Scientist: Which surface of the target, a DUF952 domain-containing protein from a Chloroflexota bacterium, does this nanobody cover?

The target sequence is: MSRAPILHLTRAEAFRGLAEGEPLRPASLAAEGFIHCTATAEVLLAVANAFYREAPGEFLVLVIDPDRLAAPLKHEPPAPPPPAGHPLAGRLFPHIYGPLNRDAIVAVRAARRAPDGTFLAV

The starting nanobody is: QVQLVESGGGVVQPGRSLRLSCAASGFTISSYTMGWYRQAPGKQRELVASIVGYSDRTNYADSVKGRFTISRDNSKNTMYLQMNSLKPEDTAVYYCATFAGWFSDEPSYWGQGTQVTVSS

A model of the two together, with the target as the first chain:
């Protein structure tokens, strides 16, 4: 059985600026050693509005096949934990411990935003 | 309110040392990944060093490995960058930054920066 895809939110400019075949290396990879992902669009939407609502510009959702990843995948709690009662409390999140190889990306979708920056769909 | 304030920059001769400080308020640095970034004129901001708050793992840019050391004092809520054997290429504005979110792939907060100039 194949595993369900995982999702990564990235700036459109950063992704489209990559050379053909160039792996994606978000700032968290250098600083923390891994790339942040989510298991569902619902959780990704919550993350987008919590952390990226005020960031200008277009964002893309990368749909990733975990069986195609060149780098190790771990499921770990967030740090720090969300406040008690937060909808994301107690969840484990996919973390990619290395560059994201392009052939693991099986679809690219544009995130939909309201004029005020609120993410409406991912 | 999250605040990051850098200090310790200055003008030094090549081969000398400086120690930068980043005083944090509004959050506890031991829980969050933090980093030192630098931006030289006409160049993009680059990661110099990071410390993963909850595990104390450190990472360094290749250009500074063996010369720079990131550390923190949790009792003072302050991060440091010890910069030894400074070179003219290290001249830049140095910023501290934090990934103060659960899933941030980019720093959430930045300090205002401190200038480091290495020249004869």
């Amino acid at each position: 059985m194949s595993r369900a895809p995982i999702l990564h939110l990235t700036r459109a400019e950063a992704f489209r600026g990559l050379a053909e075949g160039e792996p994606l290396r978000p700032a968290s990879l250098a600083a923390e050693g891994f790339i942040h992902c989510t298991a569902t669009a619902e959780v990704l939407l919550a993350v987008a509005n919590a952390f990226y609502r005020e960031a200008p510009g277009e964002f893309l959702v990368l749909v990733i096949d975990p069986d195609r990843l060149a780098a190790p995948l771990k499921h770990e709690p967030p740090a720090p934990p969300p406040p008690a009662g937060h909808p994301l409390a107690g969840r484990l999140f996919p973390h990619i411990y290395g560059p994201l190889n392009r052939d693991a990306i099986v679809a690219v979708r544009a995130a939909r935003r309201a004029p005020d920056g609120t993410f409406l769909a991912v | 309110q999250v605040q990051l304030v850098e200090s310790g920059g200055g003008v030094v001769q090549p081969g000398r040392s400086l120690r930068l400080s980043c005083a944090a308020s509004g959050f506890t640095i031991s829980s969050y990944t933090m980093g030192w970034y630098r931006q030289a004129p006409g160049k993009q901001r680059e990661l110099v060093a990071s410390i993963v708050g909850y595990s104390d793992r450190t990472n360094y840019a290749d250009s500074v490995k063996g010369r720079f050391t990131i550390s923190r004092d949790n009792s003072k809520n302050t991060m440091y960058l010890q910069m030894n054997s400074l070179k003219p290429e290290d001249t830049a504005v140095y910023y501290c930054a934090t990934f103060a979110g659960w899933f941030s792939d980019e720093p959430s907060y930045w300090g205002q920066g401190t200038q480091v100039t290495v020249s004869s």

Colleague: It covers short helices, strand residues and loops, one rich in proline. All the structures and outcomes here are computed, not measured. Numbering runs sequentially along each chain, without an antibody scheme, and each candidate is compared with the best design so far, the baseline.

Scientist: What does threonine 33 to isoleucine do in CDR1?

Colleague: It is expected to hurt. Thr33 rests against the target's Ala31 and Glu32 and hydrogen-bonds to Glu32. Isoleucine lacks the hydroxyl, a plausible cause, but this candidate cannot be placed reliably on the target.

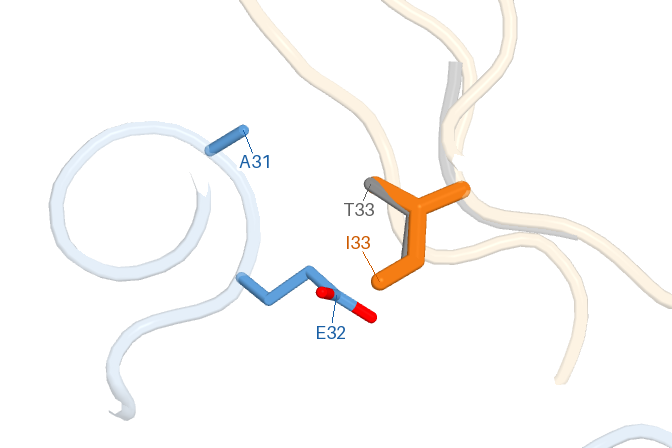
Threonine 33 to isoleucine, overlaid on the earlier pose, with the old side chain gray, the new one orange and target Ala31 and Glu32 blue. Throughout, dashed lines are the polar contacts of just the one model drawn; the discussion ignores those that don't recur across predictions.

Scientist: And aspartate 105 to asparagine, in CDR3?

Colleague: Predicted binding is improved, making this the baseline. Asn105 keeps the contacts with target His8, Pro26, Ala27, Ser28, His36 and Tyr52 and adds a hydrogen bond to His8. The backbone of binder Trp102 also gains one to target His36. A neutral amide, able to donate as well as accept, may suit this enclosed spot.

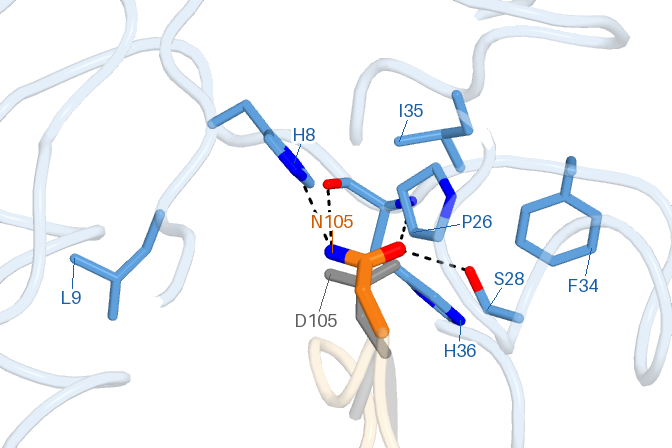
Aspartate 105 to asparagine, near target His8, Ser28 and His36.

Scientist: How does threonine 33 to isoleucine fare on this baseline?

Colleague: It underperforms in silico again. Ile33 touches target Glu32 but loses the hydrogen bond and the Ala31 contact, suggesting that the hydroxyl matters.

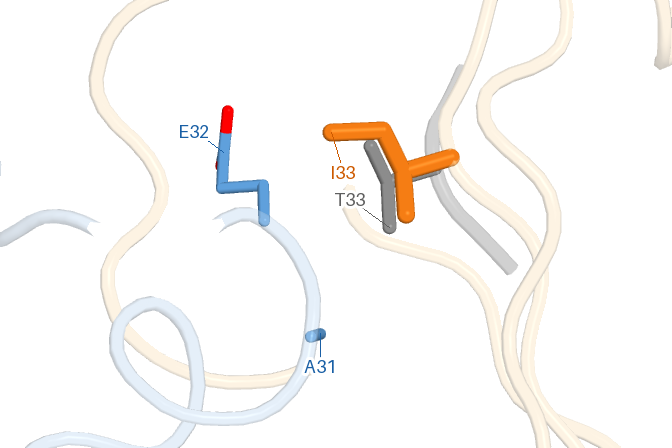
Threonine 33 to isoleucine, beside target Ala31 and Glu32.

Scientist: What about glutamate 106 to leucine, in CDR3?

Colleague: That is predicted to weaken binding. Glu106 hydrogen-bonds to the backbone of target Ala27, whereas leucine lies against Arg11 and Tyr52. Binder Trp102 also loses a bond to the target's Pro80 backbone. Nonpolar contact seems a poor exchange for an acid near arginine.

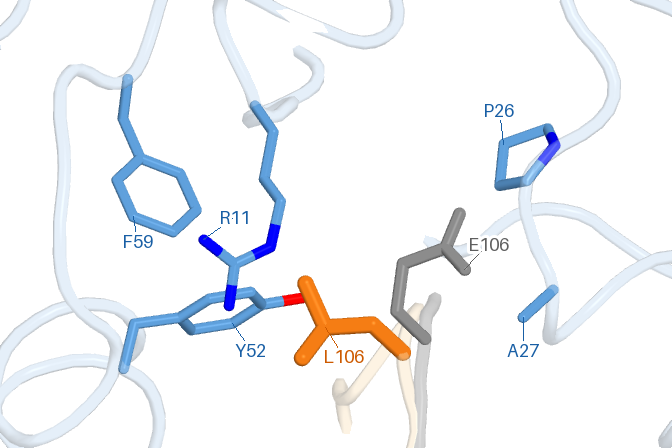
Glutamate 106 to leucine, with target Arg11, Ala27 and Tyr52.

Scientist: Suppose CDR3 takes both phenylalanine 99 to tyrosine and glycine 101 to arginine?

Colleague: The pair is computed to be unfavorable. Tyr99 keeps the ring's contacts with target Ala27, Ser28 and Ala31 and adds a hydrogen bond to the Ala27 backbone. Arg101, like glycine, only grazes the target. Elsewhere, binder Tyr54 leaves target Pro81, and binder Trp102 loses its bond to target His36. Neither substitution can be blamed alone.

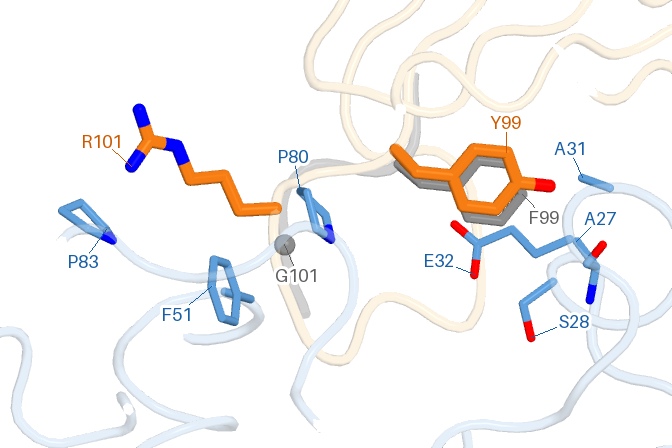
Phenylalanine 99 to tyrosine and glycine 101 to arginine, with target Ala27, Ala31, Phe51 and Pro80.

Scientist: And asparagine 59 to glutamate, in CDR2?

Colleague: Predicted binding is essentially unchanged, so the baseline stays. Asn59 hydrogen-bonds to the target's Ala31 backbone, while glutamate merely brushes Ala30 and Ala31. Binder Trp102 also loses contact with target Pro78. Apparently these losses cost little.

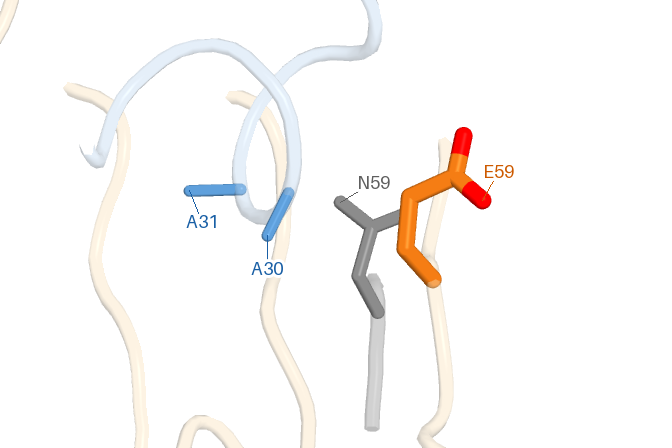
Asparagine 59 to glutamate, beside target Ala30 and Ala31.

Scientist: What happens with phenylalanine 99 to asparagine?

Colleague: Predicted binding is sharply reduced. The ring covers target Ala27, Ser28 and Ala31, but the small amide only skims Glu32. Binder Trp102 also loses its hydrogen bonds to target His36 and Pro80 and its contact with Pro78, so the ring may help position CDR3.

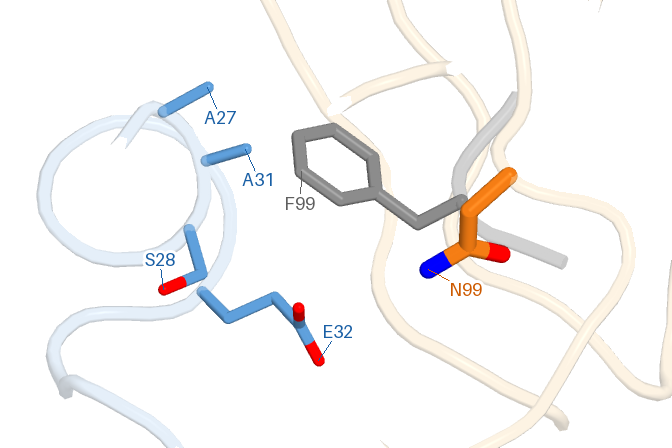
Phenylalanine 99 to asparagine, with target Ala27, Ser28, Ala31 and Glu32.

Scientist: And next door, alanine 100 to methionine?

Colleague: It is computed to be about neutral and is not kept. Alanine scarcely reaches target Phe51, and methionine finds no lasting partner, so its length seems unused. Binder Phe103 trades contact with target Leu88 for His36.

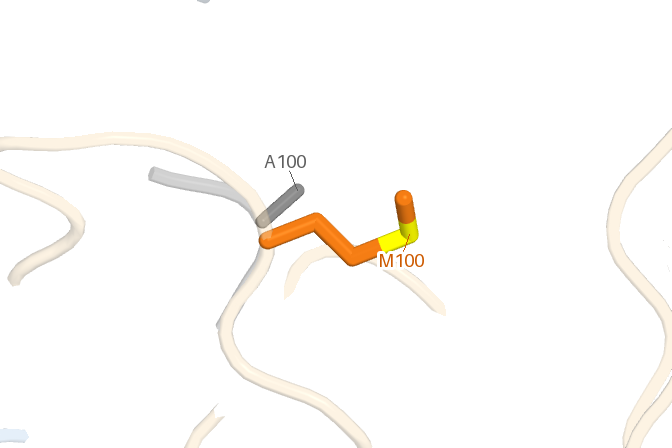
Alanine 100 to methionine, with no target residue close enough to draw.

Scientist: What does phenylalanine 103 to tryptophan do in CDR3?

Colleague: It is predicted to strengthen binding and joins the baseline. Phe103 contacts target Thr38, Val47, Phe51, Leu88 and Phe93. Tryptophan gives up Leu88 and a backbone hydrogen bond to Tyr52, but adds packing against His36, Cys37, Leu44 and Tyr52 and a bond to the Cys37 backbone. The larger ring, with its NH donor, probably fills this largely hydrophobic pocket better. Binder Trp102 shifts too, gaining target Val47 and Phe93 while losing Pro83 and its bonds to His36 and Pro80.

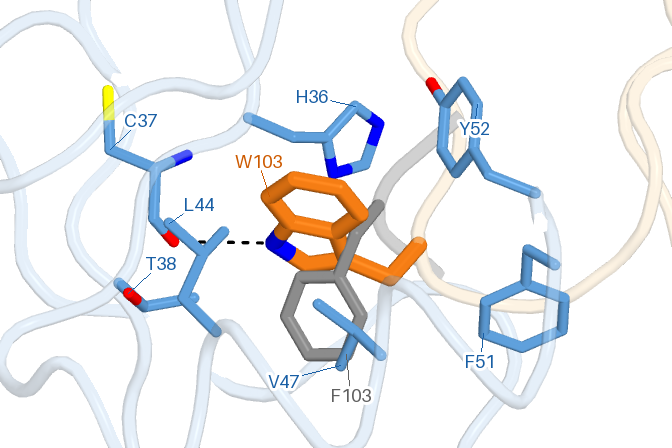
Phenylalanine 103 to tryptophan, among target Cys37, Leu44, Val47 and Phe51.

Scientist: And tryptophan 103 to proline?

Colleague: This candidate underperforms in silico. Proline reaches only target His36 and Val47 and loses the Cys37 hydrogen bond, presumably leaving much of the pocket empty.

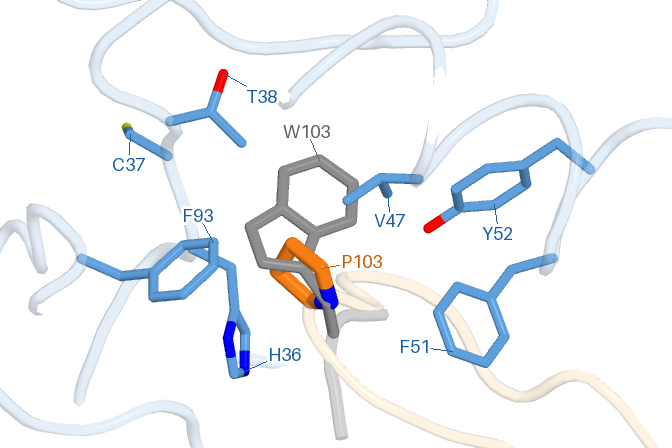
Tryptophan 103 to proline, with target His36, Cys37, Val47 and Phe93.

Scientist: How about arginine 57 to tyrosine, in CDR2?

Colleague: That substitution is expected to hurt. Arg57 hydrogen-bonds to the backbone of target Glu32, while tyrosine only leans on that residue. The binder's framework Leu47 also loses contact with target Ala31. A flexible, positive donor may fit better beside this acidic residue.

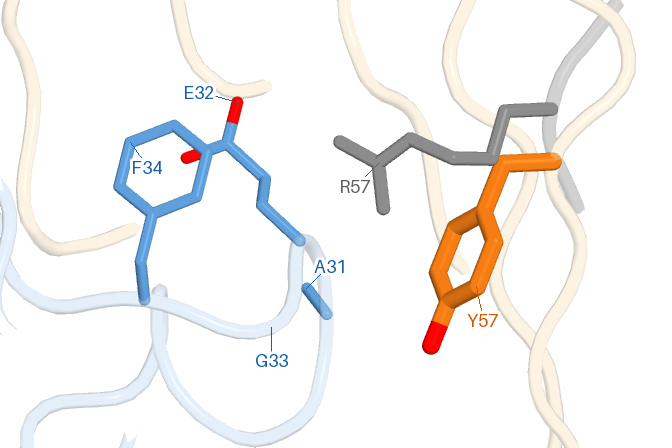
Arginine 57 to tyrosine, near target Ala31, Glu32 and Phe34.

Scientist: What about changing back, asparagine 105 to aspartate?

Colleague: Predicted binding is reduced. Both residues make the same contacts, including hydrogen bonds to target His8 and Ser28, so contacts don't explain it. A cost for burying charge would fit both comparisons at this position.

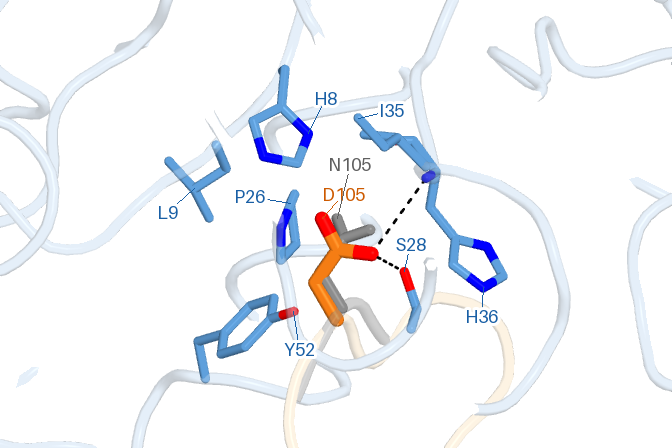
Asparagine 105 to aspartate, with target His8, Ser28 and His36.

Scientist: And phenylalanine 99 to tryptophan?

Colleague: It is computed to be strongly unfavorable. Tryptophan keeps target Ala27 and Ala31 but loses Ser28, which hardly accounts for so large an effect. Taken with the other candidates here, it suggests a site matched to phenylalanine's size and shape.

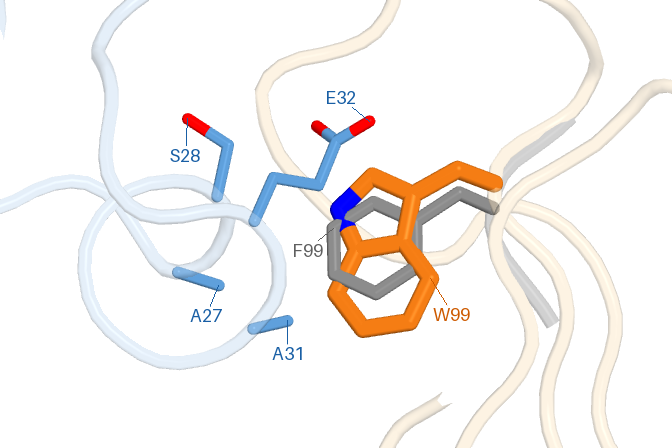
Phenylalanine 99 to tryptophan, beside target Ala27, Ser28 and Ala31.

Scientist: What of tyrosine 54 to glycine in CDR2, together with serine 104 to glutamine in CDR3?

Colleague: Predicted binding is greatly improved, and both enter the baseline. Tyr54 rests on target Pro80, while glycine just grazes Pro81. Gln104 keeps serine's backbone hydrogen bond to target His36 and adds contact with Phe51. Binder Asn105 gains a bond to the target's Leu9 backbone, losing its packing against His8 and Pro26 and one bond to Ser28. Less bulk by the prolines or better coverage of Phe51 could contribute, but neither substitution is tested alone.

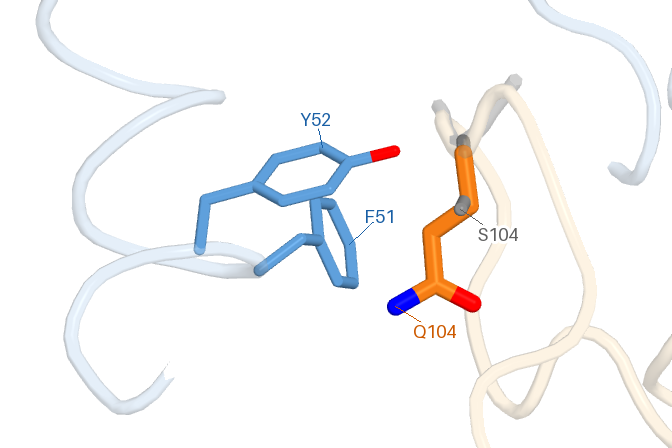
Serine 104 to glutamine, with target Phe51 and Tyr52.

Scientist: And glycine 53 to serine in CDR2, with tryptophan 103 to phenylalanine?

Colleague: Together they are predicted to weaken binding severely. Ser53 hydrogen-bonds to the backbone of target Ala79, where glycine hardly meets the loop. Phe103 regains target Leu88 but loses packing against Leu9, His36, Cys37, Thr38, Leu44 and Tyr52, along with the Cys37 bond. The earlier comparison at 103 points to the smaller ring, though serine's share is unknown.

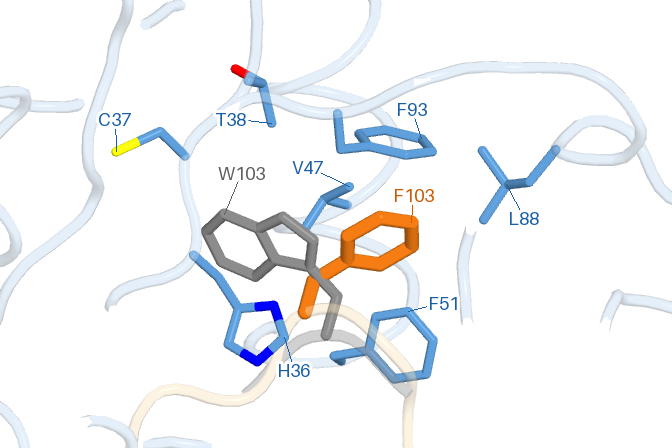
Tryptophan 103 to phenylalanine, among target Cys37, Val47, Phe51 and Leu88.

Scientist: Which design ranks highest overall?

Colleague: The one combining tyrosine 54 to glycine, phenylalanine 103 to tryptophan, serine 104 to glutamine and aspartate 105 to asparagine. It far outperforms the start in silico, with a confidently predicted interface.

Its sequence is: QVQLVESGGGVVQPGRSLRLSCAASGFTISSYTMGWYRQAPGKQRELVASIVGGSDRTNYADSVKGRFTISRDNSKNTMYLQMNSLKPEDTAVYYCATFAGWWQNEPSYWGQGTQVTVSS

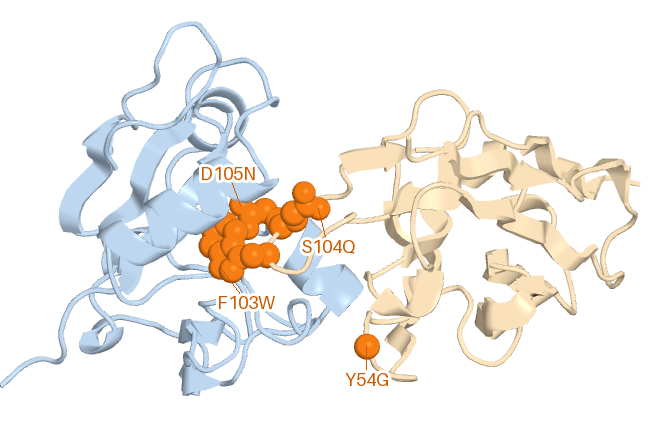
The whole final complex, with the target pale blue, the binder pale orange and side chains that differ from the start as orange spheres.

Scientist: So what does this target want from a binder?

Colleague: The predictions favor an interface carried by CDR3 aromatics: Trp103 in the pocket around target Val47 and Phe51, Trp102 against the proline-rich loop, and Phe99 on the helix bearing target Ala27 and Ala31. Around them, they favor a neutral amide at binder position 105, glutamate at 106 near target Arg11, Thr33 and Arg57 hydrogen-bonding to target Glu32, and Gly54 paired with Gln104. Binder positions 59 and 100 tolerate the substitutions tried. The predictions argue against shrinking 103, putting a negative charge at 105, making 99 either small and polar or bulkier, and trading the polar bonds at 33, 57 and 106 for packing alone.